Mutations in a minibinder against a CULT domain-containing protein

The target is a CULT domain-containing protein from Desulfobulbaceae.

Target sequence: MPTITTQTPAEPPALLLRIDLPGRNGRSGRPGKEPGDERAVEKDAPLLCAHCSAPVTSRDQAIEINGRHEHAFFNPAGIAYEIRCFRRAPGCLIQGDPTDEFTWFAGYRWQFSLCSTCLTHLGWFFSSLERPPFYGLISNRLI

Starting binder sequence: GMTVDEFIELLDEYAEENPDDPFVQNFVRMIKEILEERPDLSEESLDNLIDLFYIFKAMRRGR

Computed backbone of the complex, before any changes:
């Protein structure tokens, strides 16, 4: 039975950021149609807002928090979210006062993170006085 | 669909119903600031903010 805070406050995984940026192995693909450079395109491939297709972040911004890139949590209303963690998300608009109420990451406060283009709710921005901030973005709202 | 003015009335009513809940007050203020800063907000973006309001409202009831 999950609680609102399901993980201990772990050390920031800043060192792990560089380990967890795998490419898609250079396959054909996606927006990077330049000949012969599929690996660099896949590393930098944008992650887009599923609602409006505006760029939100990119695969090279993926990080681990508490040893995991992907997390599953419930909010107080019992809605389940699967989130992915990112260092930067330039396509997000951070809104609201930081709060620790029902935070999923001990030691962090959160603010809403909306698509800066269409204002759909993409997730949350987590900030701390002692640890690096990060974005927790709802997995099925990124494409 | 709901207009911006109708949404503001709904937000004001929600704040009045929860005068001692600072999270409700801060949320309502947040949405109203977004609306003020974006006077040409699309219907799509307005609908997305309305969806956020109902998720927030459900979250507060689930406490």
């Amino acid at each position: 039975m999950p609680t609102i805070t399901t993980q201990t406050p772990a050390e920031p995984p800043a060192l792990l950021l560089r380990i967890d940026l795998p490419g898609r192995n250079g396959r054909s693909g996606r927006p990077g149609k330049e000949p012969g450079d599929e690996r660099a395109v896949e590393k930098d491939a944008p992650l887009l807002c599923a609602h409006c297709s505006a760029p939100v972040t990119s695969r090279d911004q993926a990080i681990e928090i508490n040893g995991r890139h992907e997390h599953a949590f419930f909010n107080p209303a019992g809605i389940a979210y699967e989130i992915r963690c990112f260092r930067r998300a330039p396509g997000c608009l951070i809104q609201g006062d930081p709060t620790d109420e029902f935070t999923w990451f001990a030691g962090y406060r959160w603010q809403f993170s909306l698509c800066s283009t269409c204002l759909t709710h993409l997730g949350w921005f987590f900030s701390s006085l002692e640890r690096p901030p990060f974005y927790g973005l709802i997995s099925n709202r990124l494409i | 669909g709901m207009t911006v003015d109708e949404f503001i009335e709904l937000l004001d009513e929600y704040a009045e119903e929860n005068p001692d809940d600072p999270f409700v007050q801060n949320f309502v203020r947040m949405i109203k600031e977004i609306l003020e800063e974006r006077p040409d907000l699309s219907e799509e973006s307005l609908d997305n903010l309305i969806d956020l309001f109902y998720i927030f409202k459900a979250m507060r009831r689930g406490r």

All structures and outcomes here come from computation, not from experiment.

Step 1. The starting binder is the first template, the design to which a mutation is applied. In its second helix, F23 rests against target T99 and E101. What does F23R do?

Prediction: Predicted binding is much weaker. The arginine hydrogen-bonds to T99 and forms a salt bridge with E101, while binder L52 gains contact with target L114 and binder M59 loses target P76. The new polar bonds may not repay the cost of partly burying a charge.

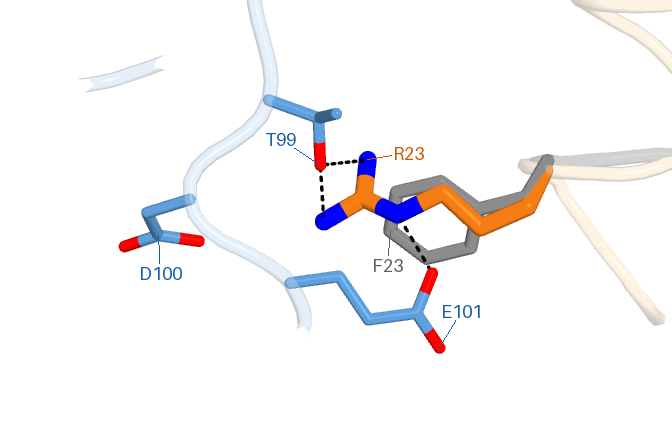
F23R beside target T99, D100 and E101, with the old side chain in gray, the new one in orange and target residues in blue. These views use one predicted model apiece and draw its polar contacts as dashes; the description keeps to bonds found in a majority of the models.

Step 2. Binder L49, in helix 3, lies against target L119. How does L49F fare?

Prediction: The mutant is expected to be a far weaker binder than the template. It has no reliable placement on the target, perhaps because a rigid ring does not fit where the two leucines meet.

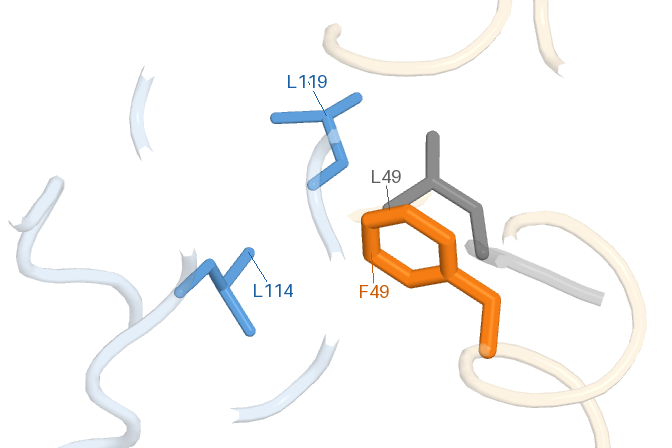
L49F with target L114 and L119.

Step 3. Binder E44, in helix 3, leans on target H51 and hydrogen-bonds to it. What follows from E44L?

Prediction: The calculation strongly disfavors it, and the binding geometry becomes uncertain. A leucine side chain cannot form hydrogen bonds, which suggests that H51 needs a polar partner here.

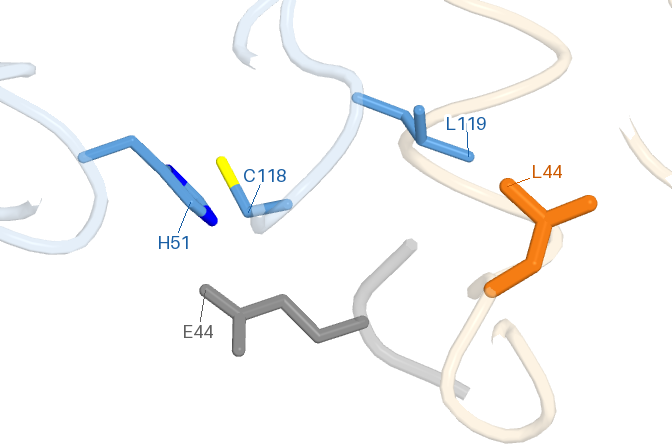
E44L laid onto the template's pose, near target H51, C118 and L119.

Step 4. In helix 2, binder I34 touches target Q95. What is the effect of I34T?

Prediction: Predicted affinity is much lower, although the threonine forms a hydrogen bond with Q95. That bond is probably worth less than the nonpolar bulk of isoleucine.

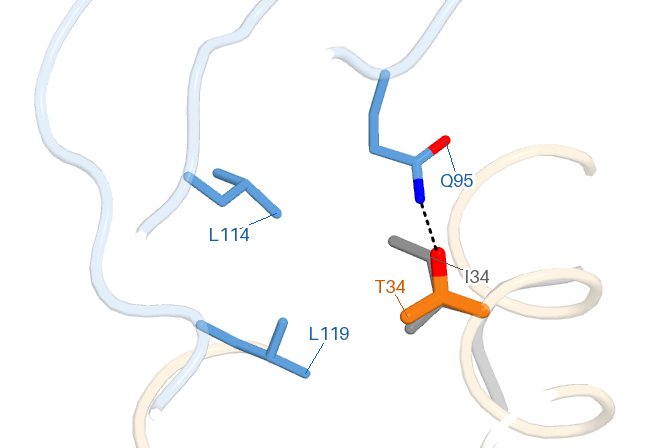
I34T among target Q95, L114 and L119.

Step 5. Binder N26, in helix 2, only grazes target D97. How does N26F compare with the template?

Prediction: It is predicted to impair binding severely, and no dependable arrangement of the complex emerges. A bulky ring may crowd the target's loop or screen the charged D97 from water.

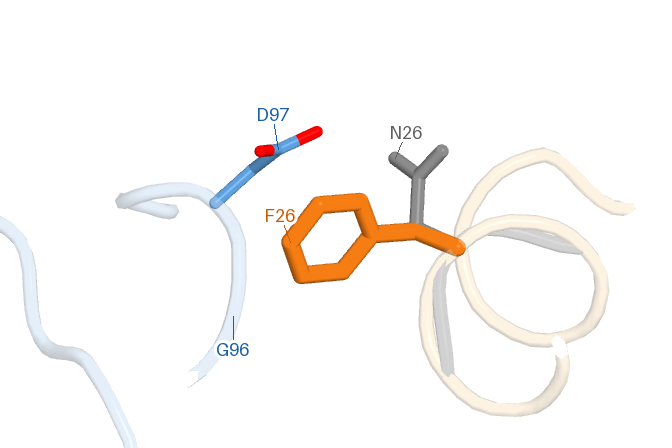
N26F superimposed on the template's pose, with target G96 and D97.

Step 6. Binder N48, in helix 3, sits against target H51, L119 and T120 and hydrogen-bonds to the backbone of C118. What happens with N48S?

Prediction: A much weaker binder is expected, and its position on the target is unresolved. Serine is polar too, but probably too short to reach the backbone and fill the same space.

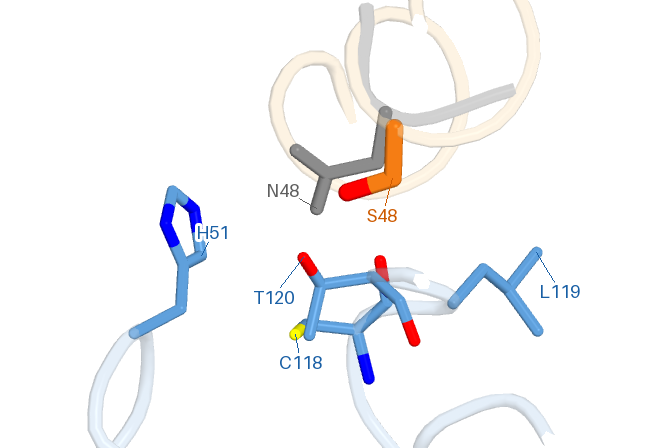
N48S laid onto the template's pose, beside target H51, C118, L119 and T120.

Step 7. From a binder loop, R38 hydrogen-bonds to the backbone of target S116 and lies along target L119. What does R38A do?

Prediction: Predicted affinity falls sharply, and the mutant cannot be placed with any certainty. Alanine has neither arginine's reach nor its hydrogen-bond donors, so an anchor to this target loop is probably lost.

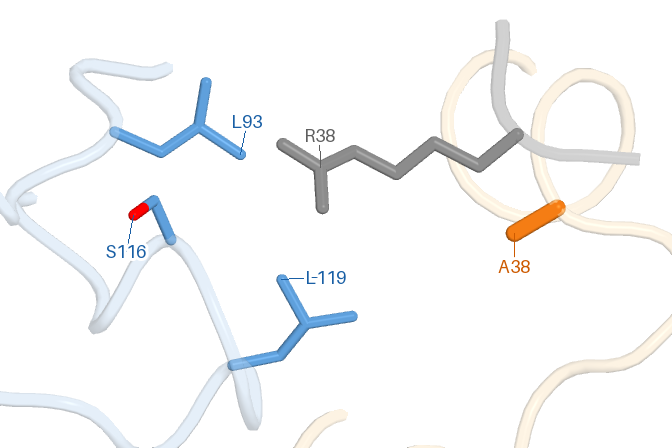
R38A with target L93, S116 and L119.

Step 8. Binder M59, late in helix 3, contacts target P76. How does M59W fare?

Prediction: Predicted binding is weaker. The tryptophan keeps P76 and also reaches target F102 and W110, so the contacts alone do not explain the loss. Flexible methionine may simply fit this surface more easily.

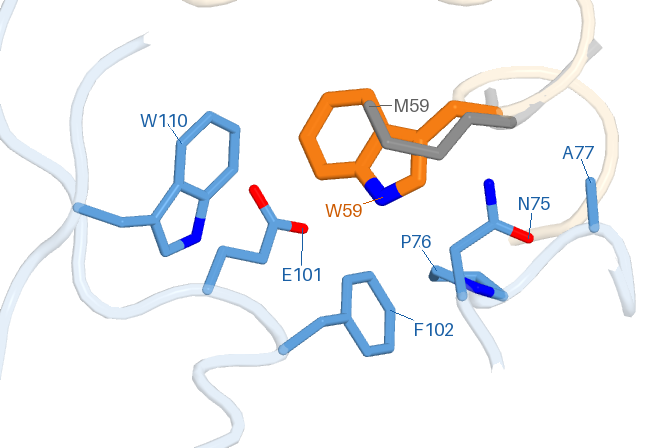
M59W amid target N75, P76, A77, E101, F102 and W110.

Step 9. Binder R60, in helix 3, forms a salt bridge with target E101. What comes of R60K?

Prediction: Predicted affinity is about the same, and the template is kept. The lysine makes no lasting target contact, while binder F23 picks up target W110. Either the salt bridge contributes little or the new contact offsets its loss.

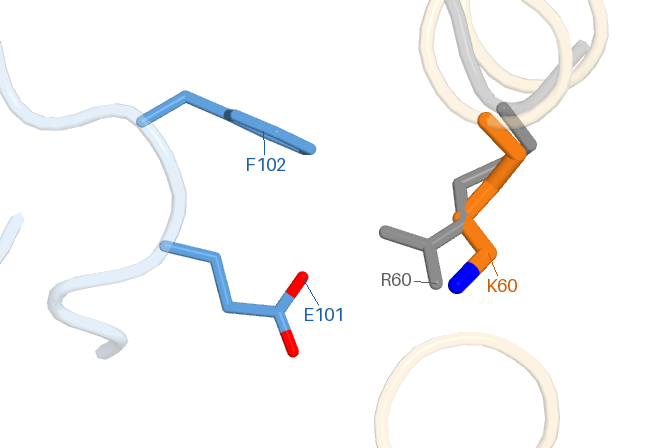
R60K near target E101 and F102.

Step 10. The template still has M59 against target P76. What is the effect of M59F?

Prediction: This mutation is disfavored by the calculation. The phenylalanine meets target N75 in place of P76. Since tryptophan keeps P76 and is also disfavored, the shared difficulty may be fitting a rigid aromatic ring here.

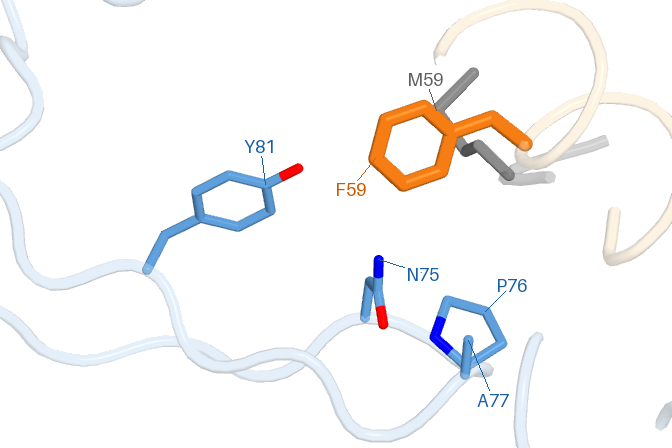
M59F with target N75, P76, A77 and Y81.

Step 11. Binder A58, in helix 3, just brushes target A77. How does A58L compare?

Prediction: Predicted binding is essentially unchanged, so the template keeps alanine. The leucine settles against A77, but binder N48 loses contact with target L119. The gain and the loss may cancel, or both may be minor.

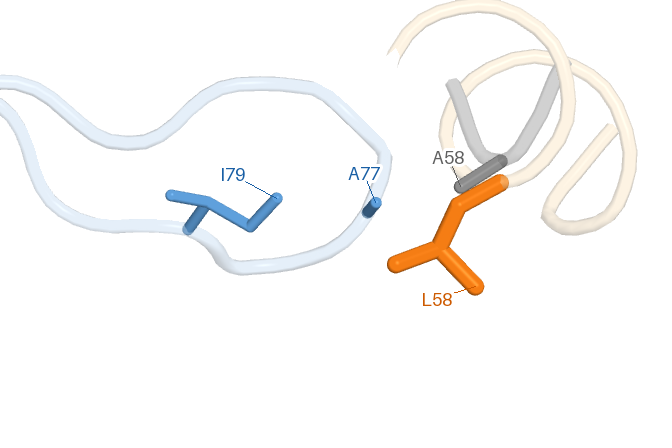
A58L beside target A77 and I79.

Step 12. Binder N48 bonds to the backbone of target C118, amid H51, L119 and T120. What follows from N48F?

Prediction: Predicted binding is far weaker, with no trustworthy model of the complex. The ring cannot make the backbone hydrogen bond and may be too large. Together with N48S, this suggests that the site depends on both the size and the amide of asparagine.

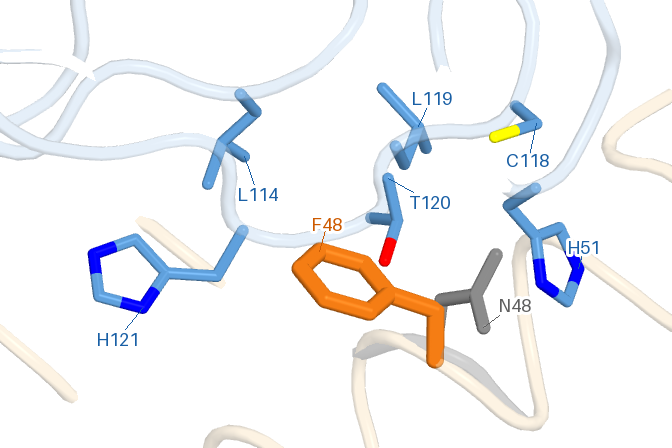
N48F superimposed on the template's pose, among target H51, L114, C118, L119, T120 and H121.

Step 13. At the binder's C-terminus, R63 lies against target F102. What does R63E do?

Prediction: The mutant is expected to be a weaker binder. The glutamate finds no stable partner on the target. Arginine generally pairs well with aromatic rings, whereas a negative charge may suit F102 poorly and be repelled by neighboring target E101.

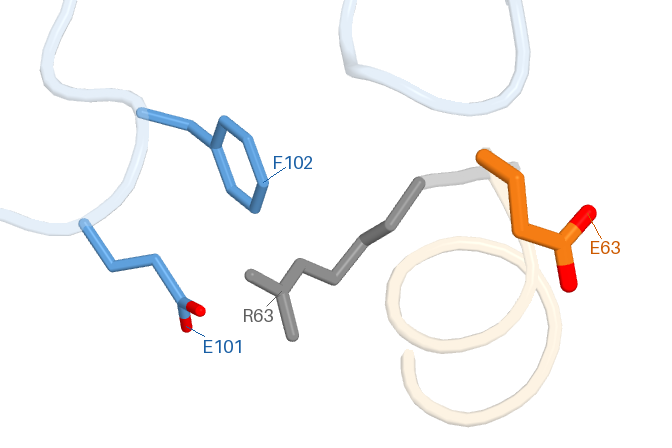
R63E near target E101 and F102.

Step 14. Binder F27, in helix 2, presses against target F112. What happens with F27Q?

Prediction: The mutation is predicted to impair binding greatly, leaving the binder's placement in doubt. Polar glutamine is probably a poor substitute in the nonpolar cluster around F112, which also involves binder M30, L52 and F56.

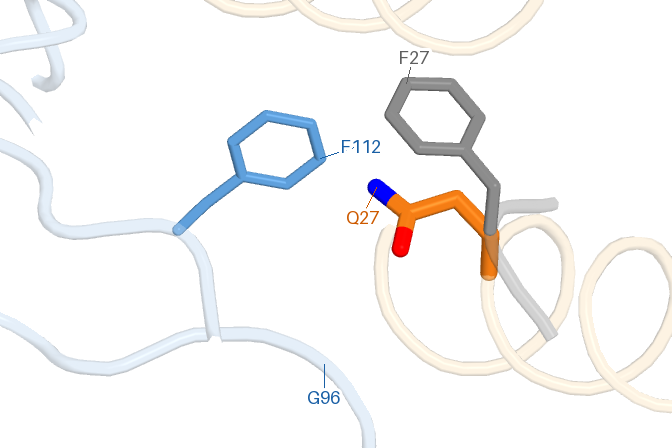
F27Q with target G96 and F112.

Step 15. Binder E44 touches and hydrogen-bonds to target H51. How does E44D fare?

Prediction: Predicted binding is stronger, and the mutant becomes the template. Aspartate keeps the same interactions with H51, so the contacts do not account for the gain. A shorter side chain may give up less freedom in making the hydrogen bond, a bond that leucine cannot make at all.

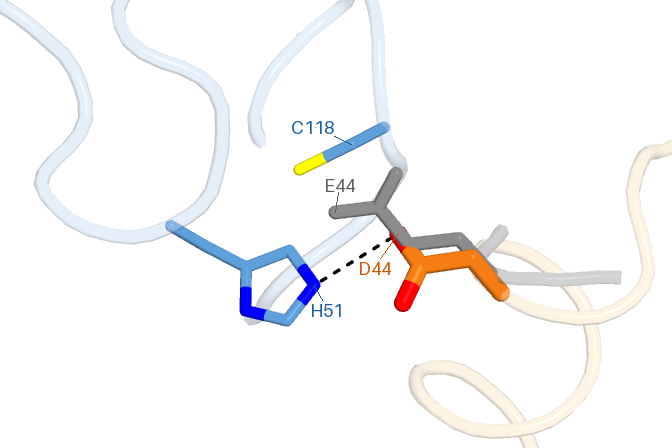
E44D beside target H51 and C118.

Step 16. In the template, now carrying D44, F23 rests on target T99 and E101. What is the effect of F23L?

Prediction: Predicted affinity stays about level, and the mutation is not carried forward. Leucine keeps the contact with T99 but not with E101. Set beside F23R, this suggests that nonpolar character matters more here than an aromatic ring.

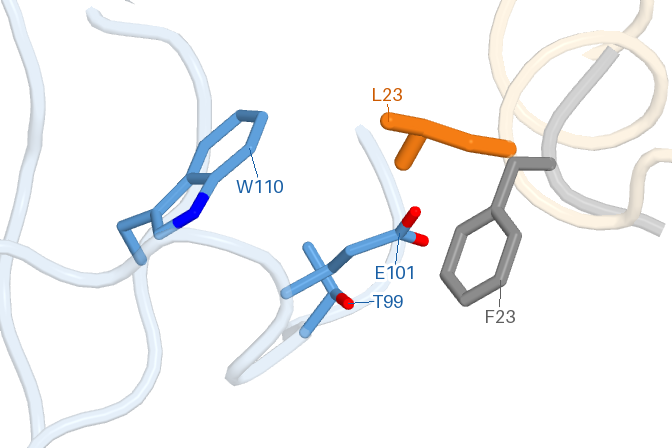
F23L with target T99, E101 and W110.

Step 17. Binder I55, in helix 3, makes only glancing contact with target N75, I79 and Y81. What comes of I55S?

Prediction: It is predicted to improve binding and joins E44D in the template. The serine has no persistent target contact, but binder N48 gains a hydrogen bond to target T120. The benefit may be indirect, with the smaller side chain letting helix 3 seat itself better.

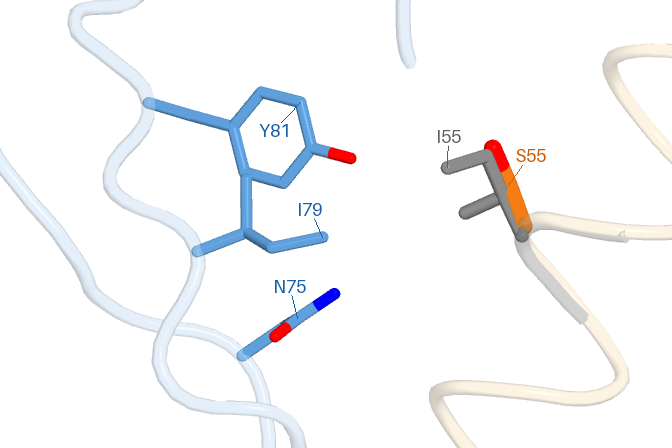
I55S near target N75, I79 and Y81.

The best design overall is E44D/I55S. It is expected to be a stronger binder than the starting design, and its interface is modelled with confidence.

Final binder sequence: GMTVDEFIELLDEYAEENPDDPFVQNFVRMIKEILEERPDLSEDSLDNLIDLFYSFKAMRRGR

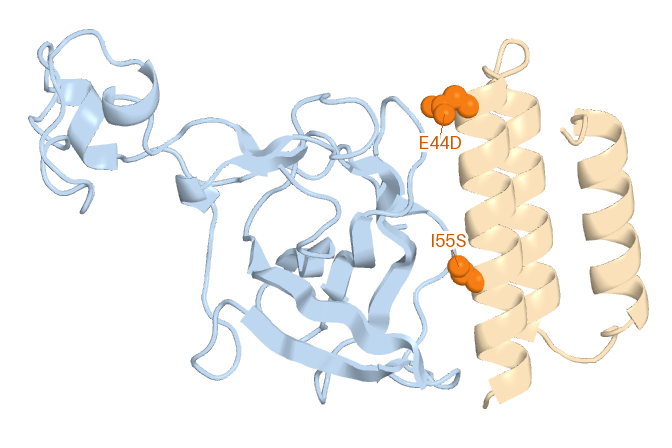
The whole final complex, with the target in pale blue, the binder in pale orange and the E44D/I55S side chains as orange spheres.

For this target, the predictions favor a nonpolar core flanked by closely fitted polar contacts. Binder F27, M30, L52 and F56 gather around target F112, while binder I34 covers target Q95 and binder L49 meets target L119. Where these were varied, the preferred residues are phenylalanine at 27, isoleucine at 34 and leucine at 49. Binder position 23 accepts either phenylalanine or leucine.

Among the polar contacts, the calculation favors binder R38 and N48 for the backbone of the target's S116 to T120 loop, and a short acidic side chain at 44 for target H51. Farther along the binder, it prefers serine to isoleucine at 55, flexible methionine at 59 and arginine at 63, and tolerates leucine at 58 and lysine at 60.

The predictions argue against aromatic rings at binder positions 26, 48, 49 and 59, polar replacements at 23, 27 and 34, shortening 38 or 48, a nonpolar residue at 44 and a negative charge at 63. Added contacts alone are a poor guide, since both favored mutations make a side chain smaller.